Side-chain requirements for an antibody Fv against YneA

A surface crowded with carboxylates and amides poses a chemical problem: these groups are well solvated, and a binder must compensate for the water it displaces. Such a surface, interspersed with lysines and a few hydrophobic side chains, formed the site on the cell division suppressor protein YneA from Priestia megaterium. All structures and binding changes described here were computed predictions, not experimental observations.

Target sequence: MQQFLHSMKHYAIFFAVIAALTYVLTLVLGADKVDLDKYSTVTITKGDTLWELSNKYHNHHHLTTNEFVKWVEDVNDLNSDTAQSLSPGDKLYIPVLKKELHNQVAIEQ

Starting Fv: VH: QVQLVQSGAEVKKPGASVKVSCKASGYTSTYYGVHWVRQAPGQGLEWMGRINPLINNKKYAPRLQDRVTMTRDTSTSTVYMELSSLRSEDTAVYYCARRDGKKFAYWGQGTTVTVSS VL: DVVMTQSPLSLPVTLGQPASISCKSSQSLLNIHGINKLNWFQQRPGQSPRRLIYEASNRGSGVPDRFSGSGSGTDFTLKISRVEAEDVGVYYCMQDFASPRTFGQGTRLEIK

Structure prediction before any mutation:
Amino acid sequence: MQQFLHSMKHYAIFFAVIAALTYVLTLVLGADKVDLDKYSTVTITKGDTLWELSNKYHNHHHLTTNEFVKWVEDVNDLNSDTAQSLSPGDKLYIPVLKKELHNQVAIEQ
Amino acid sequence: QVQLVQSGAEVKKPGASVKVSCKASGYTSTYYGVHWVRQAPGQGLEWMGRINPLINNKKYAPRLQDRVTMTRDTSTSTVYMELSSLRSEDTAVYYCARRDGKKFAYWGQGTTVTVSS
Amino acid sequence: DVVMTQSPLSLPVTLGQPASISCKSSQSLLNIHGINKLNWFQQRPGQSPRRLIYEASNRGSGVPDRFSGSGSGTDFTLKISRVEAEDVGVYYCMQDFASPRTFGQGTRLEIK
């Protein structure tokens, strides 16, 4: 009984590790391409920063502020110098699924 | 596979305008910006600007911003670059380029624009 | 504008031997995320440019592993471990840190 349960524990751990490795590999293989149709856009107003956008939508994404900013810069072809990336009226993709925004952003309006 | 197909070669006189098209074929759900780069004969590459065709967000090189206009037609997956007040030094091959993810980058075949009297 | 300076401008290489191309920028290309915003492009005779390297050291899709990029800040290097006949062309670095994006002058690689 004890030896059987110990063996089952090892098999369960082994399959959990395989599942985790498979999941990580799936993320790595897909990480270089983003399907932008799924993601929301925002229109920039005067004084907006990417940091403020990260905070505004923090309940709708699982990224750190730095990850959010990097994603927006990368996806929207923004340059890394600080002064010139955002103009009022510009639309940007943000790492917030449209599905998440539809369900929750109505409260913020 | 995404392919970028550009419009054909053009010959223009000084003072005229030229409008070059760049049409994407294949799957295009990744709406990254389309960049325009030109290359004068025997010269290097010059970045002209970019347009994101879905959201119509644009950025032009300051040296050209008075004369360049980039537009799009989302129904045909086509972007356009128009350069006005042409000069002989605008004679070049004009390329469009886009990425699809970090690793993938696609270039059009190039459009030769010749500006001569 | 950020000035990109390549050396050499002409690079004759014996087939099968290594090649190395330098690119220097007038300012650091290292952003706040620790990423060098430097790309390398190859243009074969009569063809459109092709991106070889992005973010200083990452190979683009379909780029052979004989191509490698290195460097940080202002000094960058493209290496080809063993030059093949298909590698003939002009190589450009481009900075993607500041607007406008700017290219180096190009390095013409030839088989001697």

Binder residues are marked heavy or light, and all others belong to the target. Numbering is sequential along each chain and follows no antibody scheme. Each round modified the parent sequence, the best design up to that point.

In round 1, with heavy R99G + heavy K103Y + light H33Y, predicted binding got far worse. Heavy R99 had formed salt bridges with target D74 and D77, and heavy K103 had rested against D32; neither replacement held a stable contact. Light Y33 reached N66 and kept V69 but lost K70 and the hydrogen bond to E73. Removing positive charge from an acidic surface was a plausible cause, although no substitution was isolated.

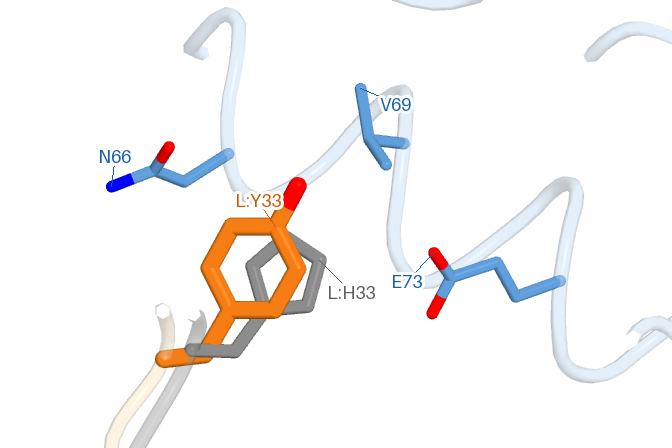
Light H33Y near target N66, V69 and E73, with the old binder overlaid on the new pose (old side chain gray, new orange, target blue). These views use one predicted model apiece and draw its polar contacts as dashes; the text follows the consensus of the predictions, so the two can differ.

The outcome of heavy N52L in round 2 was a slight gain in predicted binding. The asparagine had only grazed target Y93, whereas the leucine packed against N76, perhaps filling the space better. Nearby, D77 gained a hydrogen bond from heavy H35 and a salt bridge from heavy R50, while losing its bond to the heavy G33 backbone. The substitution was carried forward.

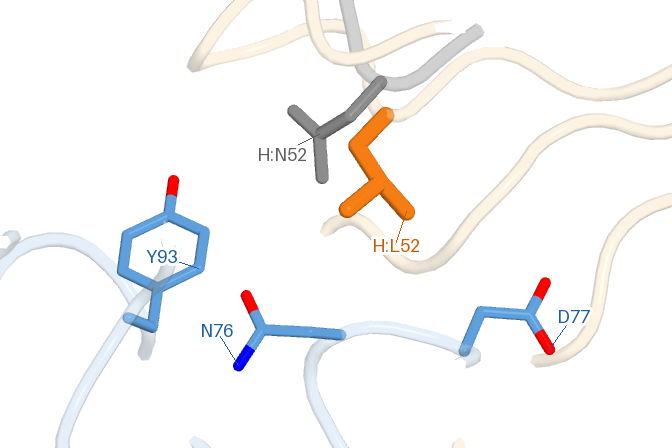
Heavy N52L with target N76, D77 and Y93.

In round 3, the light H33F variant was predicted to bind about as well as the parent sequence, which was retained. Phenylalanine lost the hydrogen bond to target E73, kept V69 and K70, and added N66. Broader packing may have offset the missing polar contact.

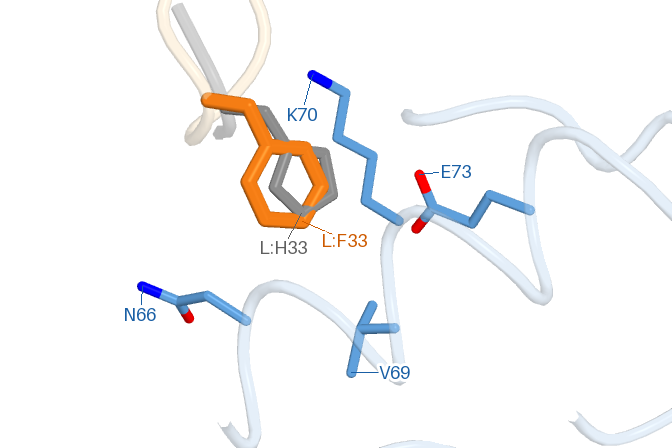
Light H33F with target N66, V69, K70 and E73.

Under light F97Y, in round 4, modelled binding was essentially unaffected. Both residues lay against target S80 and bonded to it backbone to backbone, an interaction that needs no ring hydroxyl. The phenylalanine stayed.

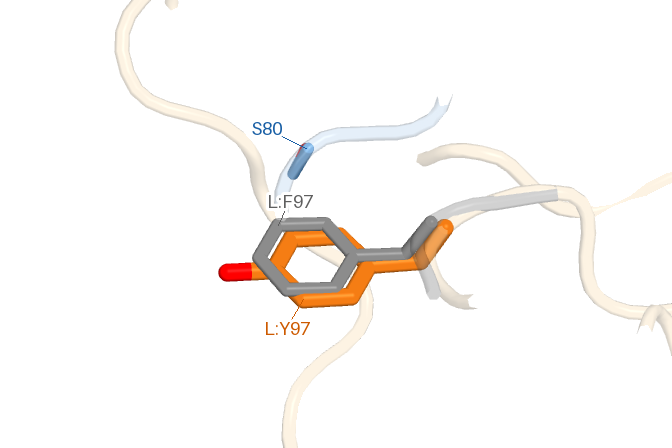
Light F97Y with target S80.

Round 5 gave reason to expect that heavy Y32D + heavy D100I + light S99Y made binding neither stronger nor weaker. The heavy substitutions removed hydrogen bonds to the backbone of target D32 and V34 and a salt bridge with K33. Light Y99, replacing a marginally engaged serine, packed against Q84 and formed a backbone hydrogen bond with it. Losses and gains may have cancelled, and the set was dropped.

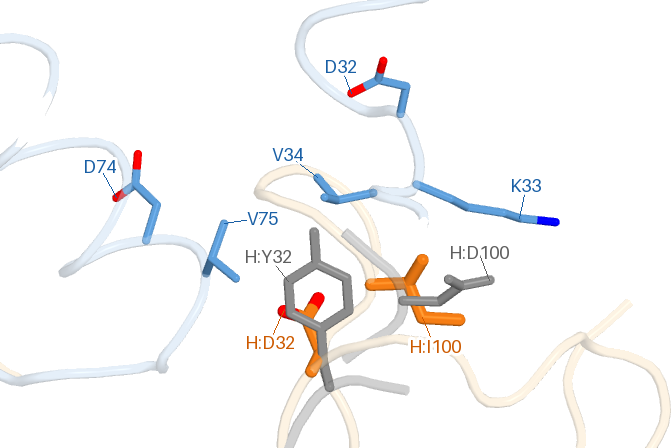
Heavy Y32D + heavy D100I with target D32, K33, V34, D74 and V75.

When it came to heavy K102R in round 6, computed binding stayed about where it was. Arginine exchanged a backbone hydrogen bond to target D32 for packing against D74, but still placed a positive charge near K70. The lysine was kept.

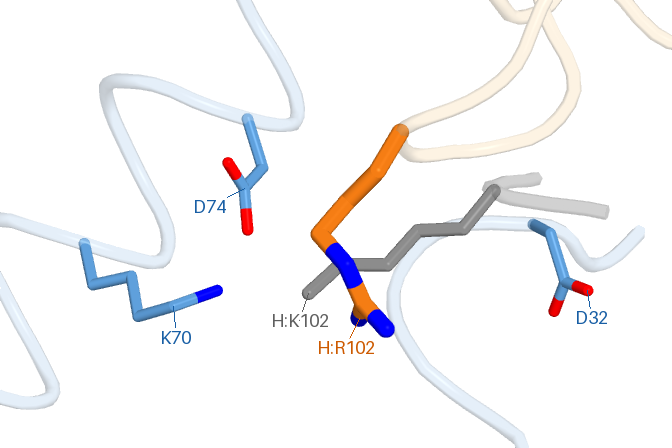
Heavy K102R with target D32, K70 and D74.

The result of light S99P in round 7 was no real change in predicted binding. Serine had skimmed target N79 and D81, and proline settled against N79. Heavy-chain polar contacts were both gained and lost, and the parent sequence stood.

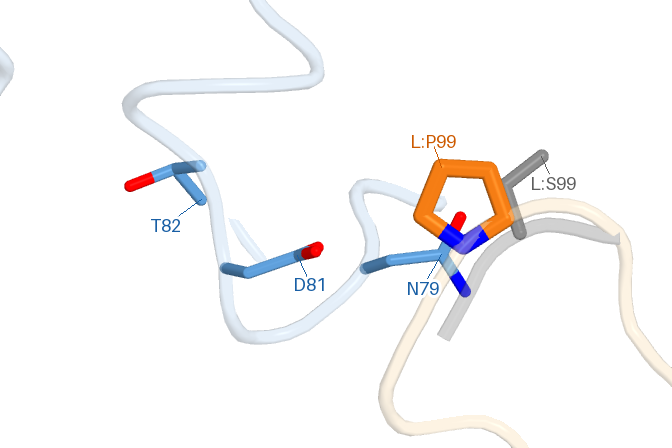
Light S99P with target N79, D81 and T82.

In round 8, the heavy T28S + heavy L54D + heavy N56D variant was a slightly better predicted binder than the parent sequence. Heavy positions 28 and 56 had no persistent contact before or after, and heavy position 54 remained at the fringe of target Y93, so local contacts did not explain the gain. Elsewhere, heavy K59 acquired a hydrogen bond to S87 and a salt bridge with D90, suggesting an indirect effect. All three substitutions were carried forward.

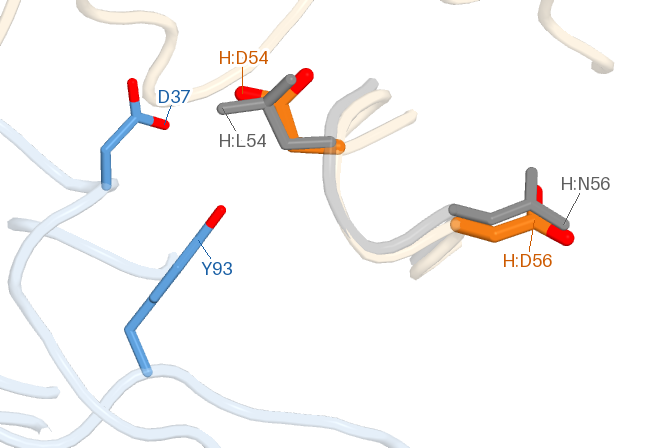
Heavy L54D + heavy N56D with target D37 and Y93.

Light H33F, repeated on this new parent sequence in round 9, was expected to make binding neither stronger nor weaker. The ring again gave up the bond to target E73 for wider packing, adding N66 and V69 to K70. The exchange appeared even and was not adopted.

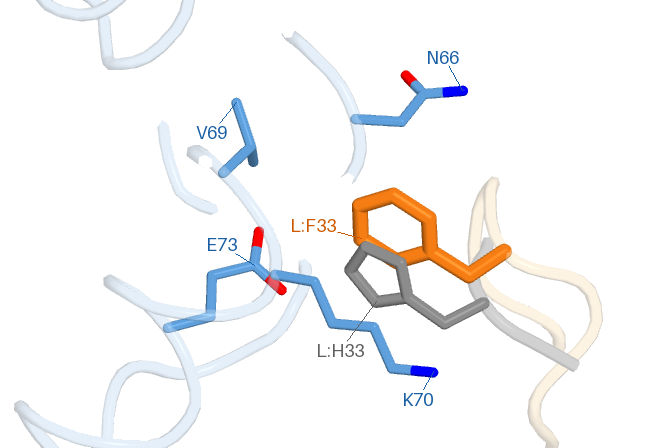
Light H33F beside target N66, V69, K70 and E73.

With heavy Y32W + light H33Y + light R101N, in round 10, predicted binding got worse. Heavy W32 extended its packing from target V75 to A31 and D32. However, light Y33 lost the bond to E73, and light N101 kept a hydrogen bond to N79 but lost the salt bridge with D77. The added packing may not have repaid these polar losses, though the effects could not be separated.

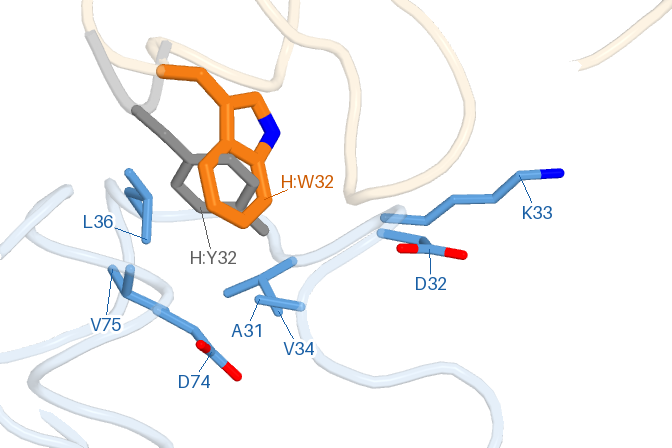
Heavy Y32W with target A31, D32, K33, V34, L36, D74 and V75.

The outcome of heavy Y32I + heavy I55M + light R101Y in round 11 was a large loss of predicted binding. Heavy I32 barely reached target V75, against which the tyrosine had packed, while heavy M55 preserved contact with K91, L92 and Y93. Light Y101 hydrogen-bonded to D77 and N79 but could not supply a salt bridge. That missing charge may have contributed, as may the loss of the heavy K59 bonds to S87 and D90.

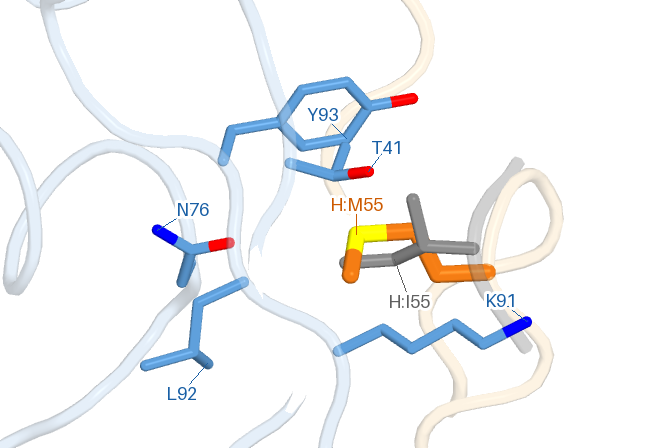
Heavy I55M with target T41, N76, K91, L92 and Y93.

In round 12, the light A98H variant was modelled as a worse binder than the parent sequence. Alanine had only brushed target N79 and D81, and histidine was similarly distant from N79 and S80, so direct contacts explained little. Light R101 lost its bond to N79 and heavy K59 released S87 and D90, possibly reflecting a wider disturbance.

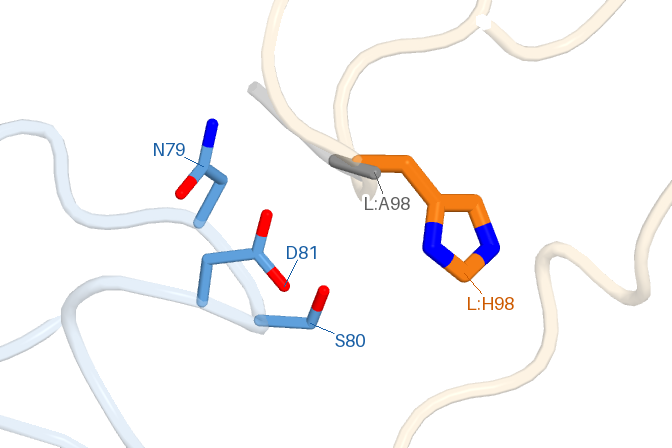
Light A98H with target N79, S80 and D81.

Under heavy H35Q + heavy I55F + heavy R99Y, in round 13, computed binding was worse. Heavy Q35 kept the hydrogen bond to target D77, and heavy F55 added T41 to the existing strand contacts. Heavy Y99 replaced the salt bridge to D77 with a hydrogen bond and packing. Loss of charge pairing was again a candidate cause, but the pose also shifted and no single substitution could be blamed. Nothing from rounds 10 to 13 was kept.

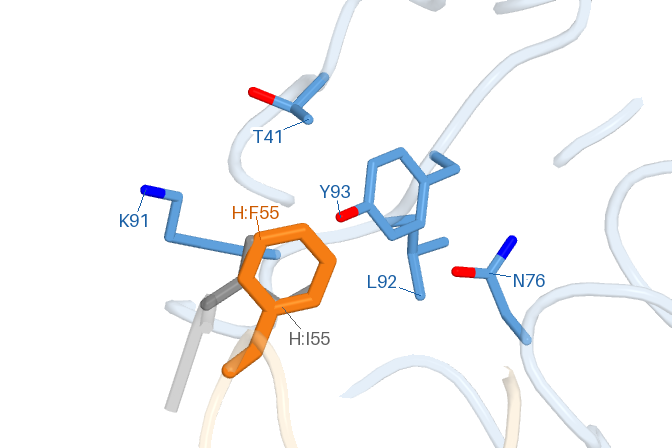
Heavy I55F with target T41, N76, K91, L92 and Y93.

Round 14 gave reason to expect that heavy G33A made binding stronger. Glycine had scarcely met target D77, whereas alanine packed against it, although heavy H35 lost its bond to that residue. The methyl group probably filled a small gap and may also have stiffened the loop, where heavy T30 and heavy Y31 gained contacts along D32 to V34. The substitution was carried forward.

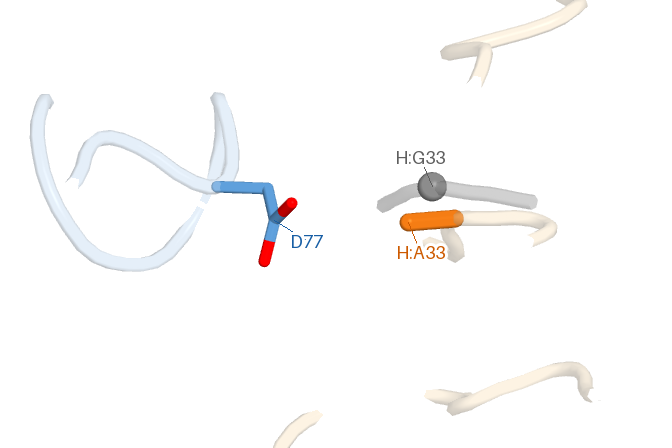
Heavy G33A with target D77.

As for light A98K in round 15, predicted binding stayed about level. Lysine reached target D81, which alanine had hardly touched, but formed no salt bridge, and light I32 lost contact with W51. Tolerance of lysine suggested that size alone did not explain the histidine result. The alanine was retained.

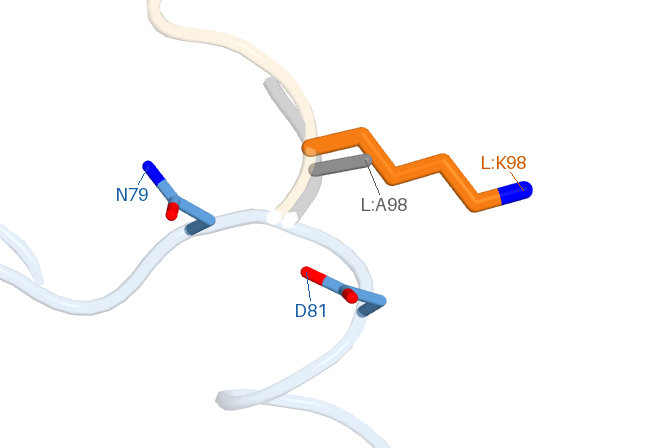
Light A98K with target N79 and D81.

The best design overall came from round 14 and carried heavy T28S + heavy G33A + heavy N52L + heavy L54D + heavy N56D. It was predicted to bind far better than the starting Fv, with a confidently modelled interface.

Final Fv: VH: QVQLVQSGAEVKKPGASVKVSCKASGYSSTYYAVHWVRQAPGQGLEWMGRILPDIDNKKYAPRLQDRVTMTRDTSTSTVYMELSSLRSEDTAVYYCARRDGKKFAYWGQGTTVTVSS VL: DVVMTQSPLSLPVTLGQPASISCKSSQSLLNIHGINKLNWFQQRPGQSPRRLIYEASNRGSGVPDRFSGSGSGTDFTLKISRVEAEDVGVYYCMQDFASPRTFGQGTRLEIK

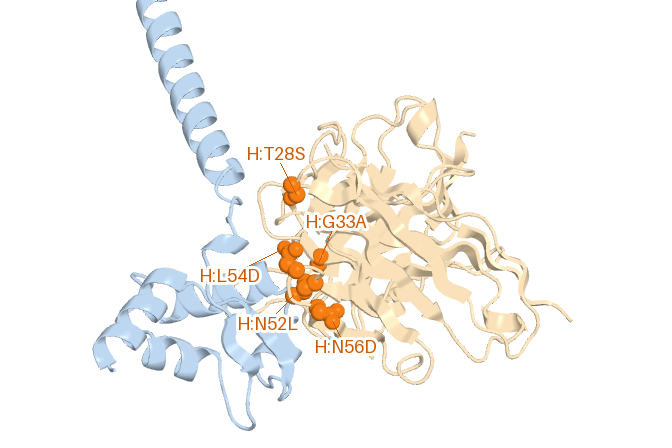
The whole final complex, with the target pale blue, the binder pale orange and side chains that differ from the start as orange spheres.

Overall, the predictions favored positive charge and close packing around target D77. Heavy R50, heavy R99 and light R101 formed salt bridges with it, while a small nonpolar residue, heavy A33, packed against it and the aliphatic heavy L52 covered N76. These last two were the only substitutions that improved predicted binding when tested alone. Around this centre, hydrophobic heavy I55 lay along K91 to Y93, cationic heavy K59 engaged S87 and D90, heavy T30 and heavy Y31 held the D32 to V34 loop, and the light F97 backbone paired with S80. Light position 33 accepted histidine or phenylalanine, and light position 97 phenylalanine or tyrosine. The predictions disfavored histidine at light position 98 and every combination that removed heavy R99 or light R101, even when a neutral replacement still hydrogen-bonded to D77, although neither arginine was tested alone.